# Nanobody replacements against a halobacterial output domain

A lone arginine stands among the acidic side chains of this site, on a helix beside a hydrophobic patch and a β-strand. The target is a halobacterial output domain-containing protein from Halobacteriales, and the binder is a 117-residue nanobody. All structures here are modeled, and every statement about binding is a prediction drawn from them rather than a measurement.

Target sequence: MENSSSRVDGGRGTGQTISKTFDWSETPPSVAVVRLLSVATNADPTEVEPLAETVDPDALDRLVPSMDAESHLEFTHCCLSIVLYGDGRAAVESEDC

Starting nanobody: QLQLVESGGGLVQAGGSMRLSCAASGSIDTLYMGWHRQAPGKQRELVAAILGRGTAYDDSVKGRFTISRDNTKNTVYLQMNSLKVEDTAVYYCARLARVDGKPEDYWGQGTQVTVSS

Structure prediction before any mutation:
Amino acid sequence: MENSSSRVDGGRGTGQTISKTFDWSETPPSVAVVRLLSVATNADPTEVEPLAETVDPDALDRLVPSMDAESHLEFTHCCLSIVLYGDGRAAVESEDC
Amino acid sequence: QLQLVESGGGLVQAGGSMRLSCAASGSIDTLYMGWHRQAPGKQRELVAAILGRGTAYDDSVKGRFTISRDNTKNTVYLQMNSLKVEDTAVYYCARLARVDGKPEDYWGQGTQVTVSS
Repeated sequence: MENSSSRVDGGRGTGQTISKTFDWSETPPSVAVVRLLSVATNADPTEVEPLAETVDPDALDRLVPSMDAESHLEFTHCCLSIVLYGDGRAAVESEDC
Repeated sequence: QLQLVESGGGLVQAGGSMRLSCAASGSIDTLYMGWHRQAPGKQRELVAAILGRGTAYDDSVKGRFTISRDNTKNTVYLQMNSLKVEDTAVYYCARLARVDGKPEDYWGQGTQVTVSS
């Protein structure tokens, strides 16, 4: 599961860098992003703003696993910067809106 | 059937700039549009993509290339700055789409970009 031994959130459930390495053959990137967003916002997955409002989740699931290990996809969703790597690394951090 | 036509390629000196265009025969305003490239003897690789409001860039081009889209013209652009000899390749425009829940990918014929030292 998620290895969340990283930093303590600042009391609002956002504002910290949250990262985890996934196996894209077991967890599609779109699912991984929702899980990280849920952790970063301290919200149920059902309360996370739908990812489809920002990116095409089907395209995400096809593209990210096909990328080289050092290649990455970056986008912003609800003031959170998301970075996904071909080798399974994923990170979410807050950014100014 | 969606058709994609690339243009704007050619010969440019290292350090120069070039803009590629990809004209689509239909709407491109919803999903994936992207640029891939294939150098001689290499596999086709992602260069840059728009996934809705998100973007992806290969590390080798980040900070030098910018992908953009003009939905009123059904056109995707790749602005390439600070070009290097290793950017020499055939550049392909791509659209990932679904029809009735099944993937239907569309590719252009490619445009040659040659960067000379």

Numbering runs sequentially along each chain and follows no antibody scheme. Each round changes the current lead, which is initially the starting nanobody.

## Round 1: Y32V

Y32V, in CDR1, is predicted to be deleterious. The binder's Tyr32 rests against Ala59 on the target helix, and with valine the complex cannot be modeled reliably. A short, branched side chain may fail to reach the surface that the ring covers.

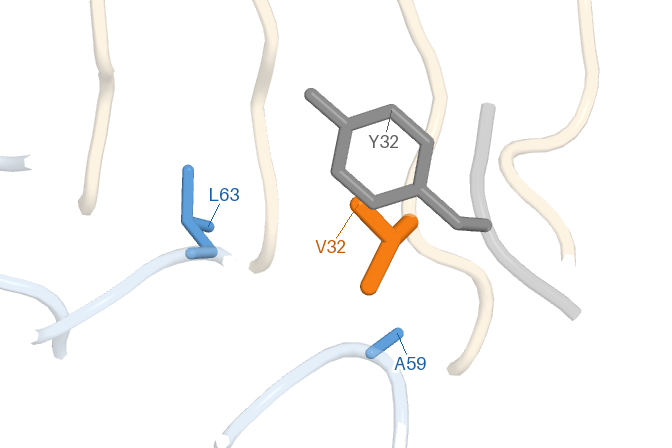
Y32V, with the old side chain in gray, the new one in orange, and target Ala59 and Leu63 in blue. The close-ups each come from a single predicted structure, whose polar contacts are dashed; the description keeps to bonds found in a majority of the models.

## Round 2: L51Y

The CDR2 replacement L51Y is predicted to be deleterious. Binder Leu51 lies against target Leu63 and Leu73, bridging helix and strand, whereas the tyrosine variant has no dependable placement. A larger ring with a polar tip probably fits poorly between these aliphatic side chains.

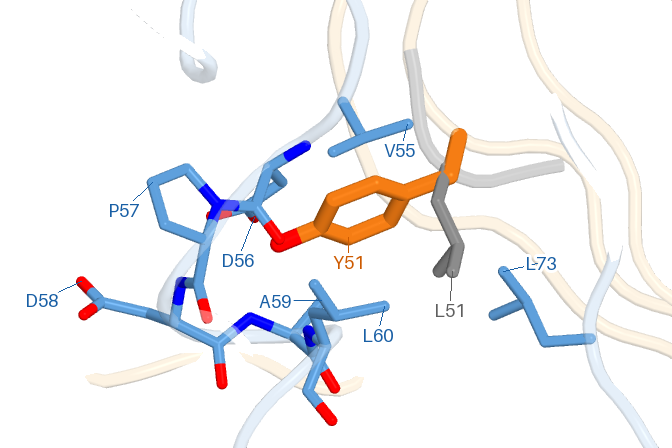
L51Y overlaid on the earlier design's pose, with target residues including Val55, Ala59, Leu60 and Leu73.

## Round 3: G54Y

Placing tyrosine in CDR2 through G54Y is predicted to be deleterious. Binder Gly54 only grazes target Thr54, Val55, Glu74 and Phe75, and the variant's position is uncertain. Light contact need not mean spare room, since glycine may permit a close approach or a turn that other residues resist.

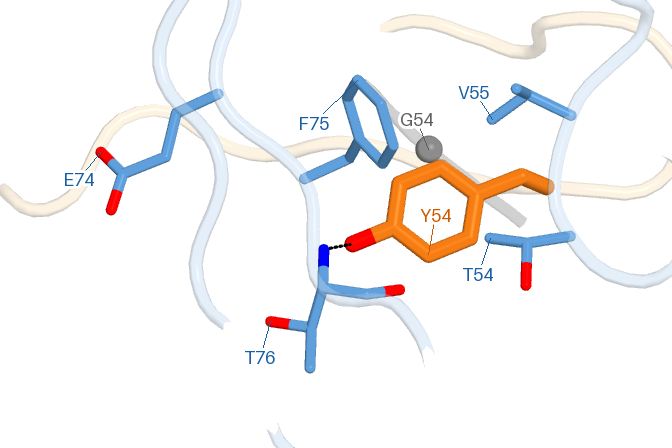
G54Y beside target Thr54, Val55, Glu74, Phe75 and Thr76.

## Round 4: Y57R

Y57R, also in CDR2, is predicted to be beneficial, and the variant becomes the current lead. Where Tyr57 hardly meets target His72, Arg57 forms a backbone-to-backbone hydrogen bond with it. Elsewhere, binder Arg53 loses its hydrogen bond to the backbone of target Glu53, and binder Lys62 stops packing against His72.

Better pairing with the target strand may outweigh those losses. Because the new bond uses main-chain atoms, it does not show that arginine itself is needed.

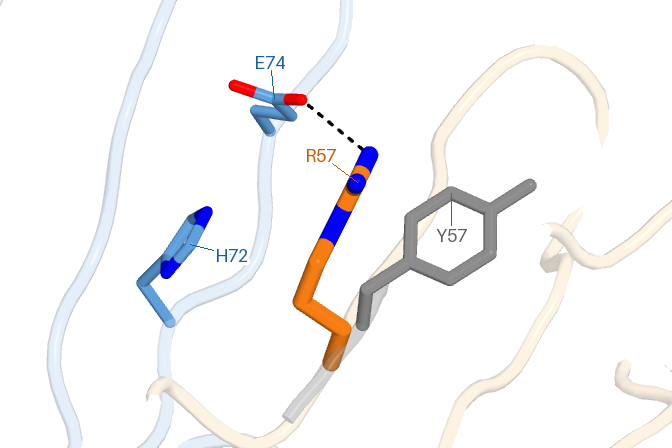
Y57R with target His72 and Glu74.

## Round 5: A56M

Against the new lead, A56M is predicted to be strongly deleterious. The methyl group of Ala56 in CDR2 sits on target Leu73, and methionine leaves no trustworthy model of the complex. Its hydrophobic character suits leucine, so length is the likelier problem.

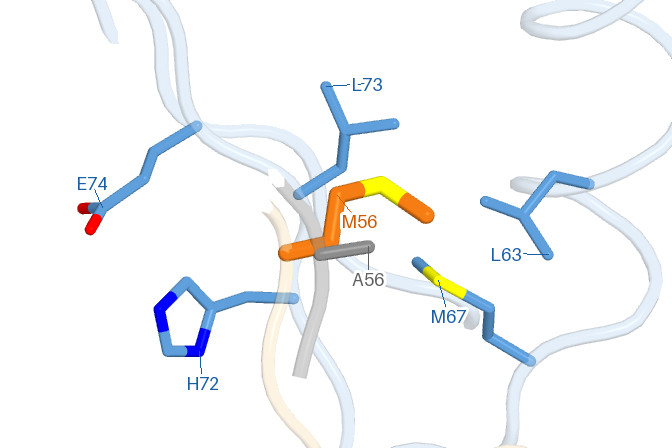
A56M superimposed on the earlier pose, with target Leu63, Met67, His72, Leu73 and Glu74.

## Round 6: A56E

A strongly deleterious effect is predicted for A56E. The lead's contact between binder Ala56 and target Leu73 is nonpolar, and the glutamate variant finds no convincing arrangement. Glutamate would plausibly add crowding as well as the cost of stripping water from a charge.

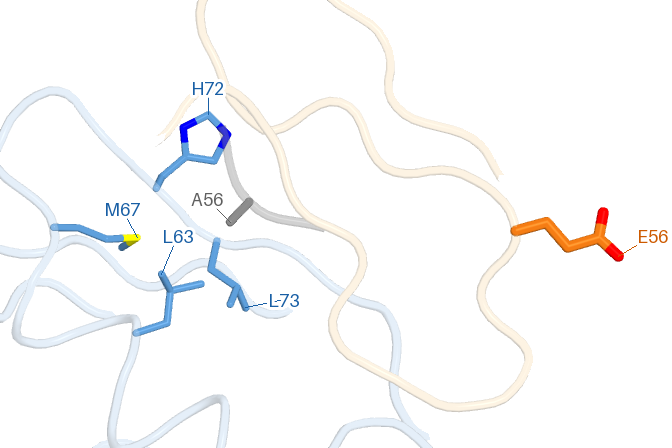
A56E laid onto the earlier pose, with target Leu63, Met67, His72 and Leu73.

## Round 7: D58E

D58E, at the end of CDR2, is predicted to be deleterious. Binder Asp58 hydrogen-bonds to target Ser71 but lies near the like charge of target Asp68. The glutamate variant cannot be placed with confidence. It keeps the negative charge, and its extra length may upset the local fit.

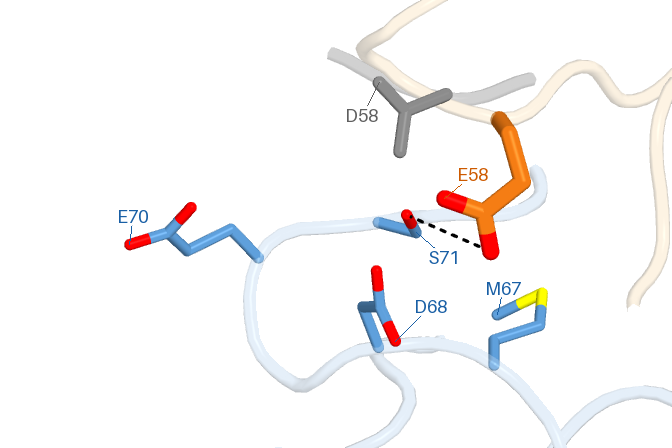
D58E near target Met67, Asp68, Glu70 and Ser71.

## Round 8: A56S

A56S is predicted to be deleterious, though less so than methionine or glutamate at this position. Serine adds only a hydroxyl to the side chain facing target Leu73, yet the modeled complex becomes uncertain. This suggests that polarity matters here along with size.

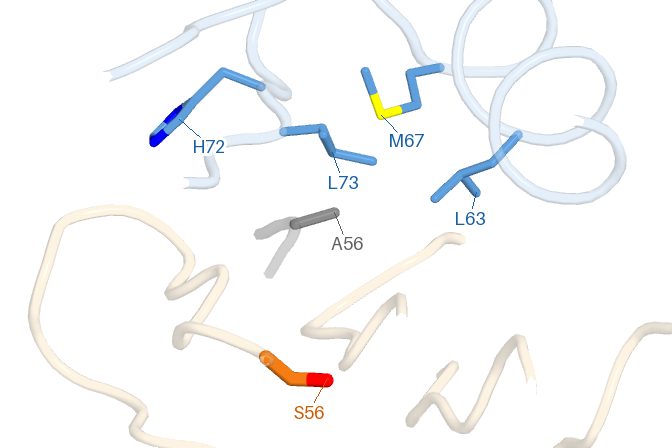
A56S overlaid on the earlier pose, with target Leu63, Met67, His72 and Leu73.

## Round 9: D58N

Exchanging acid for amide in D58N is predicted to be beneficial. Binder Asn58 only brushes target Asp68, Glu70 and Ser71, where aspartate had a hydrogen bond to Ser71. The gain probably comes from removing repulsion with Asp68 while preserving size and polarity. The current lead is now Y57R/D58N.

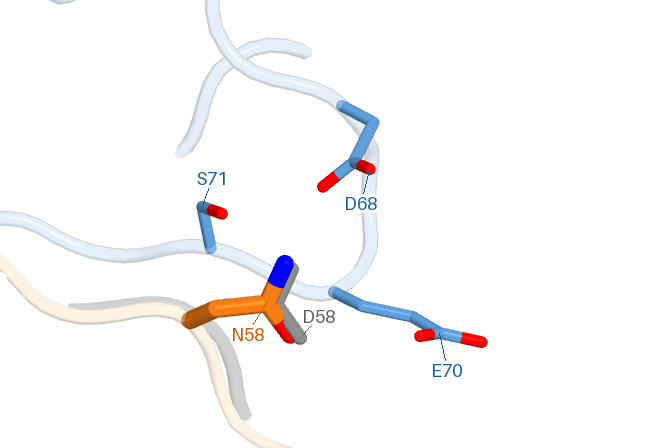
D58N with target Asp68, Glu70 and Ser71.

## Round 10: A56R

On this background, A56R is predicted to be strongly deleterious. Alanine's compact contact with target Leu73 gives way to an unresolved binding arrangement. Both charges have now fared badly here, consistent with a cramped, nonpolar space.

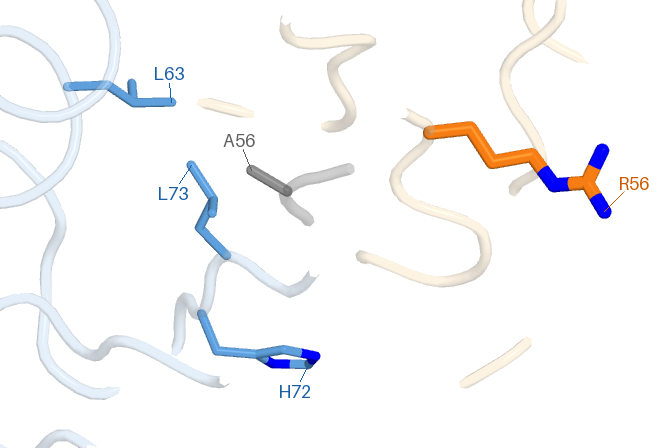
A56R superimposed on the earlier pose, with target Leu63, His72 and Leu73.

## Round 11: L31V

The CDR1 replacement L31V is predicted to be neutral. Binder Leu31 leans on target Asp56, while the shorter valine makes no persistent contact with the target. That packing apparently contributes little in this design, and the current lead retains leucine.

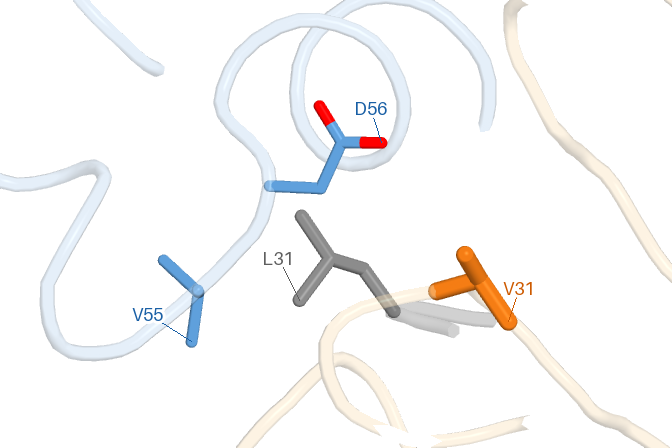
L31V beside target Val55 and Asp56.

## Round 12: A56L

For A56L, the predicted effect is strongly deleterious. Leucine could in principle pack with target Leu73 as binder Ala56 does, but no reliable complex emerges. As leucine brings neither charge nor polarity, this is the clearest sign that bulk alone is a problem.

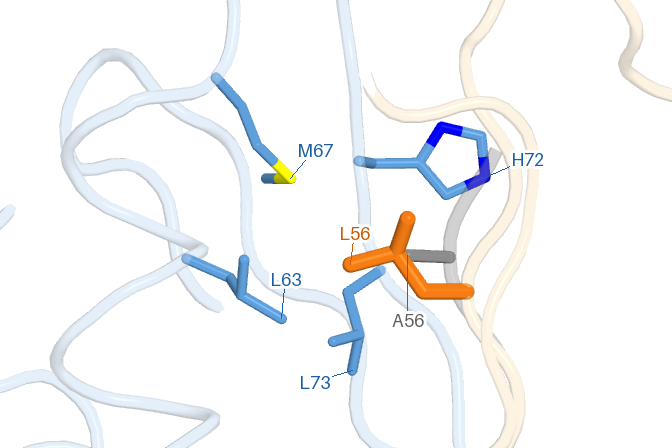
A56L with target Leu63, Met67, His72 and Leu73.

## Round 13: L51Y

Made this time on Y57R/D58N, L51Y is predicted to be strongly deleterious. Binder Leu51 now nestles against target Ala59 as well as Leu63 and Leu73, and tyrosine again leaves the placement in doubt. The replacements carried forward do not appear to have made room for a ring.

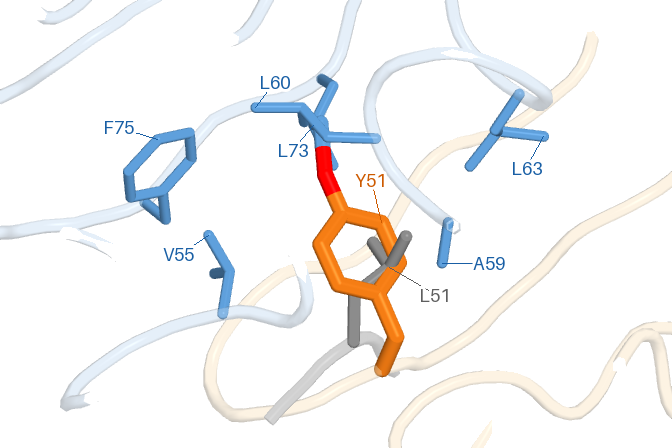
L51Y among target Val55, Ala59, Leu60, Leu63, Leu73 and Phe75.

## Round 14: N58F

N58F is predicted to be deleterious. Unlike the lightly engaged asparagine, binder Phe58 packs against target Met67 and Leu73, and binder Arg98 gains a salt bridge to target Asp58. However, binder Leu46 loses its contact with Met67, binder Arg57 loses the salt bridge it has in the lead with target Glu74, and binder Asp59 loses its hydrogen bond to target His72. The ring seems to win its packing at its neighbors' expense.

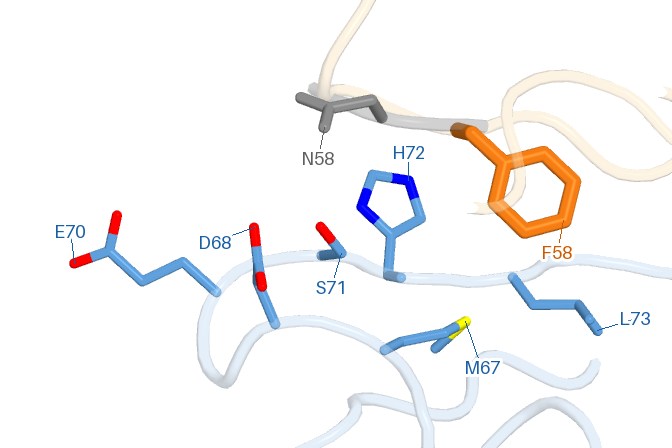
N58F with target Met67, Asp68, Glu70, Ser71, His72 and Leu73.

## Round 15: P103L

P103L, in CDR3, is predicted to be strongly beneficial. Binder Pro103 touches target Arg62, and leucine extends that packing to target Asp58. Binder Arg98 also gains salt bridges with target Asp56 and Asp58, and binder Leu31 gains contact with target Ala59.

Leucine can lie along the carbon portions of charged side chains, and removing proline's constraint may help the loop present Arg98 to the acids. The current lead becomes Y57R/D58N/P103L.

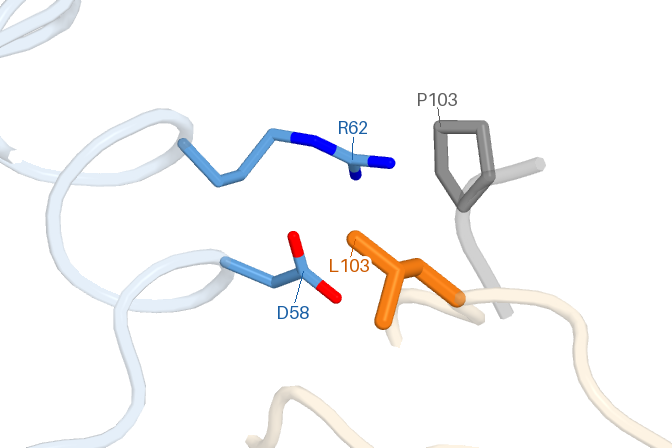
P103L beside target Asp58 and Arg62.

## Round 16: G54N

In CDR2, G54N is predicted to be deleterious. Binder Asn54 packs against target Phe75, which glycine only skims, and binder Leu31 picks up target Asp58. Meanwhile, binder Arg53 loses its packing and backbone hydrogen bond with target Thr54, and binder Thr55 loses its backbone bond with target Glu74. Together with G54Y, this suggests that a side chain here disturbs the main-chain pairing on either side.

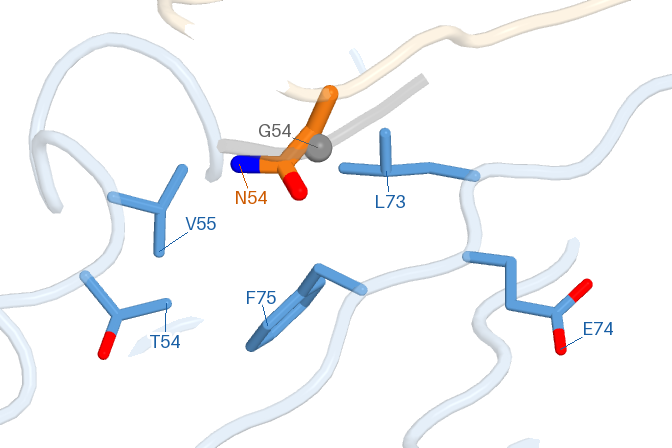
G54N with target Thr54, Val55, Leu73, Glu74 and Phe75.

## Round 17: L103R

The CDR3 replacement L103R is predicted to be strongly deleterious. Arginine still lies against target Arg62, but brings a like charge close to it and lacks leucine's contact with target Asp58. Binder Arg98 gains packing on that aspartate while losing its salt bridge to target Asp56, and binder Leu31 parts from target Ala59. Repulsion from Arg62 probably unsettles the loop, despite the acidic surroundings.

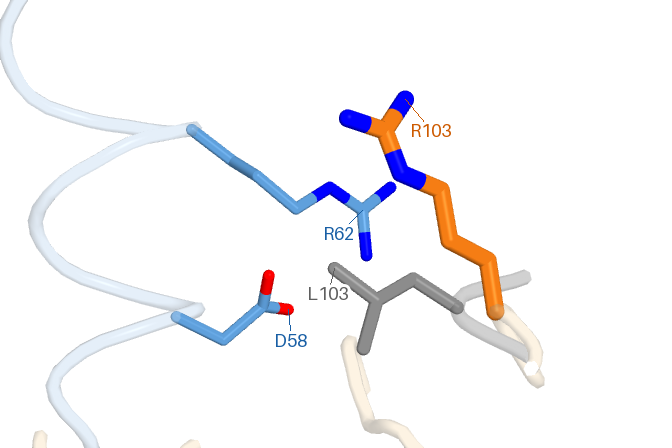
L103R beside target Asp58 and Arg62.

## Round 18: R57Y

Restoring the original residue with R57Y is predicted to be neutral. Binder Tyr57 keeps the backbone hydrogen bond to target His72, without arginine's packing there or its salt bridge to target Glu74. New contacts of binder Lys62 with His72 and binder Leu31 with target Asp58 may compensate. The backbone bond now forms with tyrosine too, which could explain the difference from round 4. Arg57 stays.

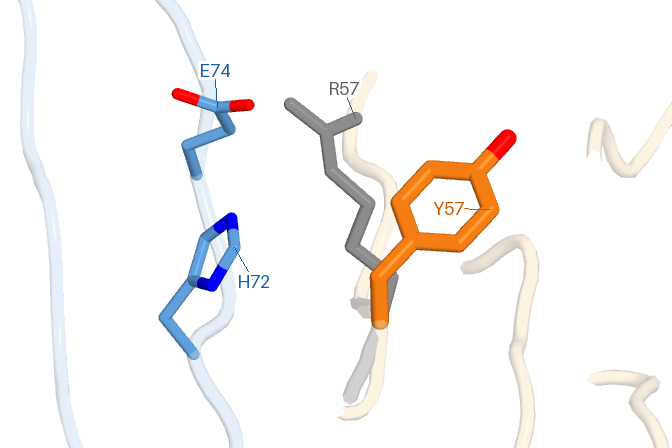
R57Y with target His72 and Glu74.

## Round 19: R57K

A neutral result is predicted for R57K. Binder Lys57 preserves the backbone bond to target His72 but reproduces neither arginine's packing nor its salt bridge to target Glu74. The main chain again seems to matter more than the side chain, and the current lead is unchanged.

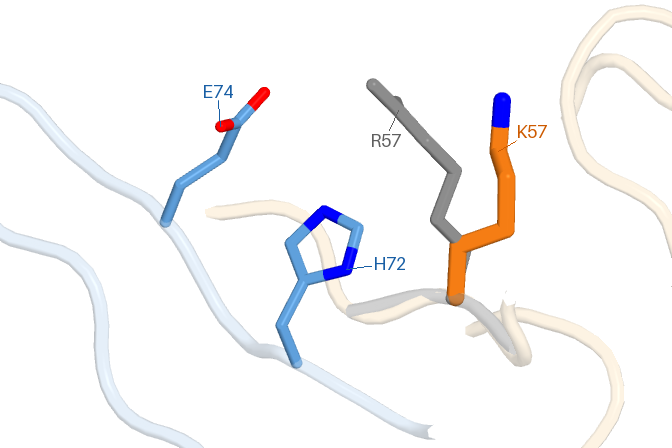
R57K with target His72 and Glu74.

## Y57R/D58N/P103L

The best design overall carries Y57R/D58N/P103L, a combination predicted to be strongly beneficial relative to the start, with a confidently modeled interface.

Final nanobody: QLQLVESGGGLVQAGGSMRLSCAASGSIDTLYMGWHRQAPGKQRELVAAILGRGTARNDSVKGRFTISRDNTKNTVYLQMNSLKVEDTAVYYCARLARVDGKLEDYWGQGTQVTVSS

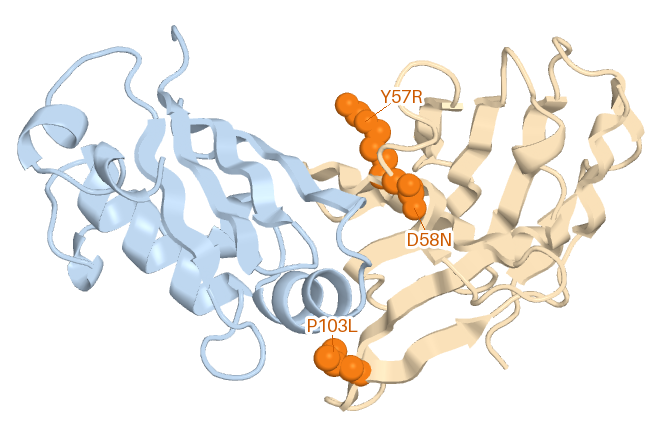
The final complex, with the target in pale blue, the binder in pale orange, and the Y57R/D58N/P103L side chains as orange spheres.

## What this target wants from a binder

The predictions favor close backbone pairing along CDR2 and the adjoining framework: binder Arg53, Thr55, Arg57 and Asp59 bond to target Thr54, Glu74, His72 and Glu70, respectively. Within this stretch, they prefer glycine at binder position 54 and alanine at 56, facing target Leu73. Position 57 accepts arginine, lysine or tyrosine in the final background. Position 58 does best with a small, neutral, polar residue, and its asparagine hydrogen-bonds to target Ser71 in the final model.

Along the helix, the models favor binder Leu51 against target Ala59, Leu63 and the neighboring strand's Leu73, with binder Tyr32 now resting on Leu63. In CDR3, Leu103 covers target Asp58 and Arg62. Binder Arg98 pairs with target Asp56 and Asp58, and binder Asp105 with target Arg62, although no round tests these two binder residues directly.

The predictions argue against bulk or polarity at binder position 56, a side chain at 54, tyrosine at 51, valine at 32, an acid or a large ring at 58, and a positive charge at 103. They also disfavor extra packing that comes at the cost of existing hydrogen bonds along the target strand.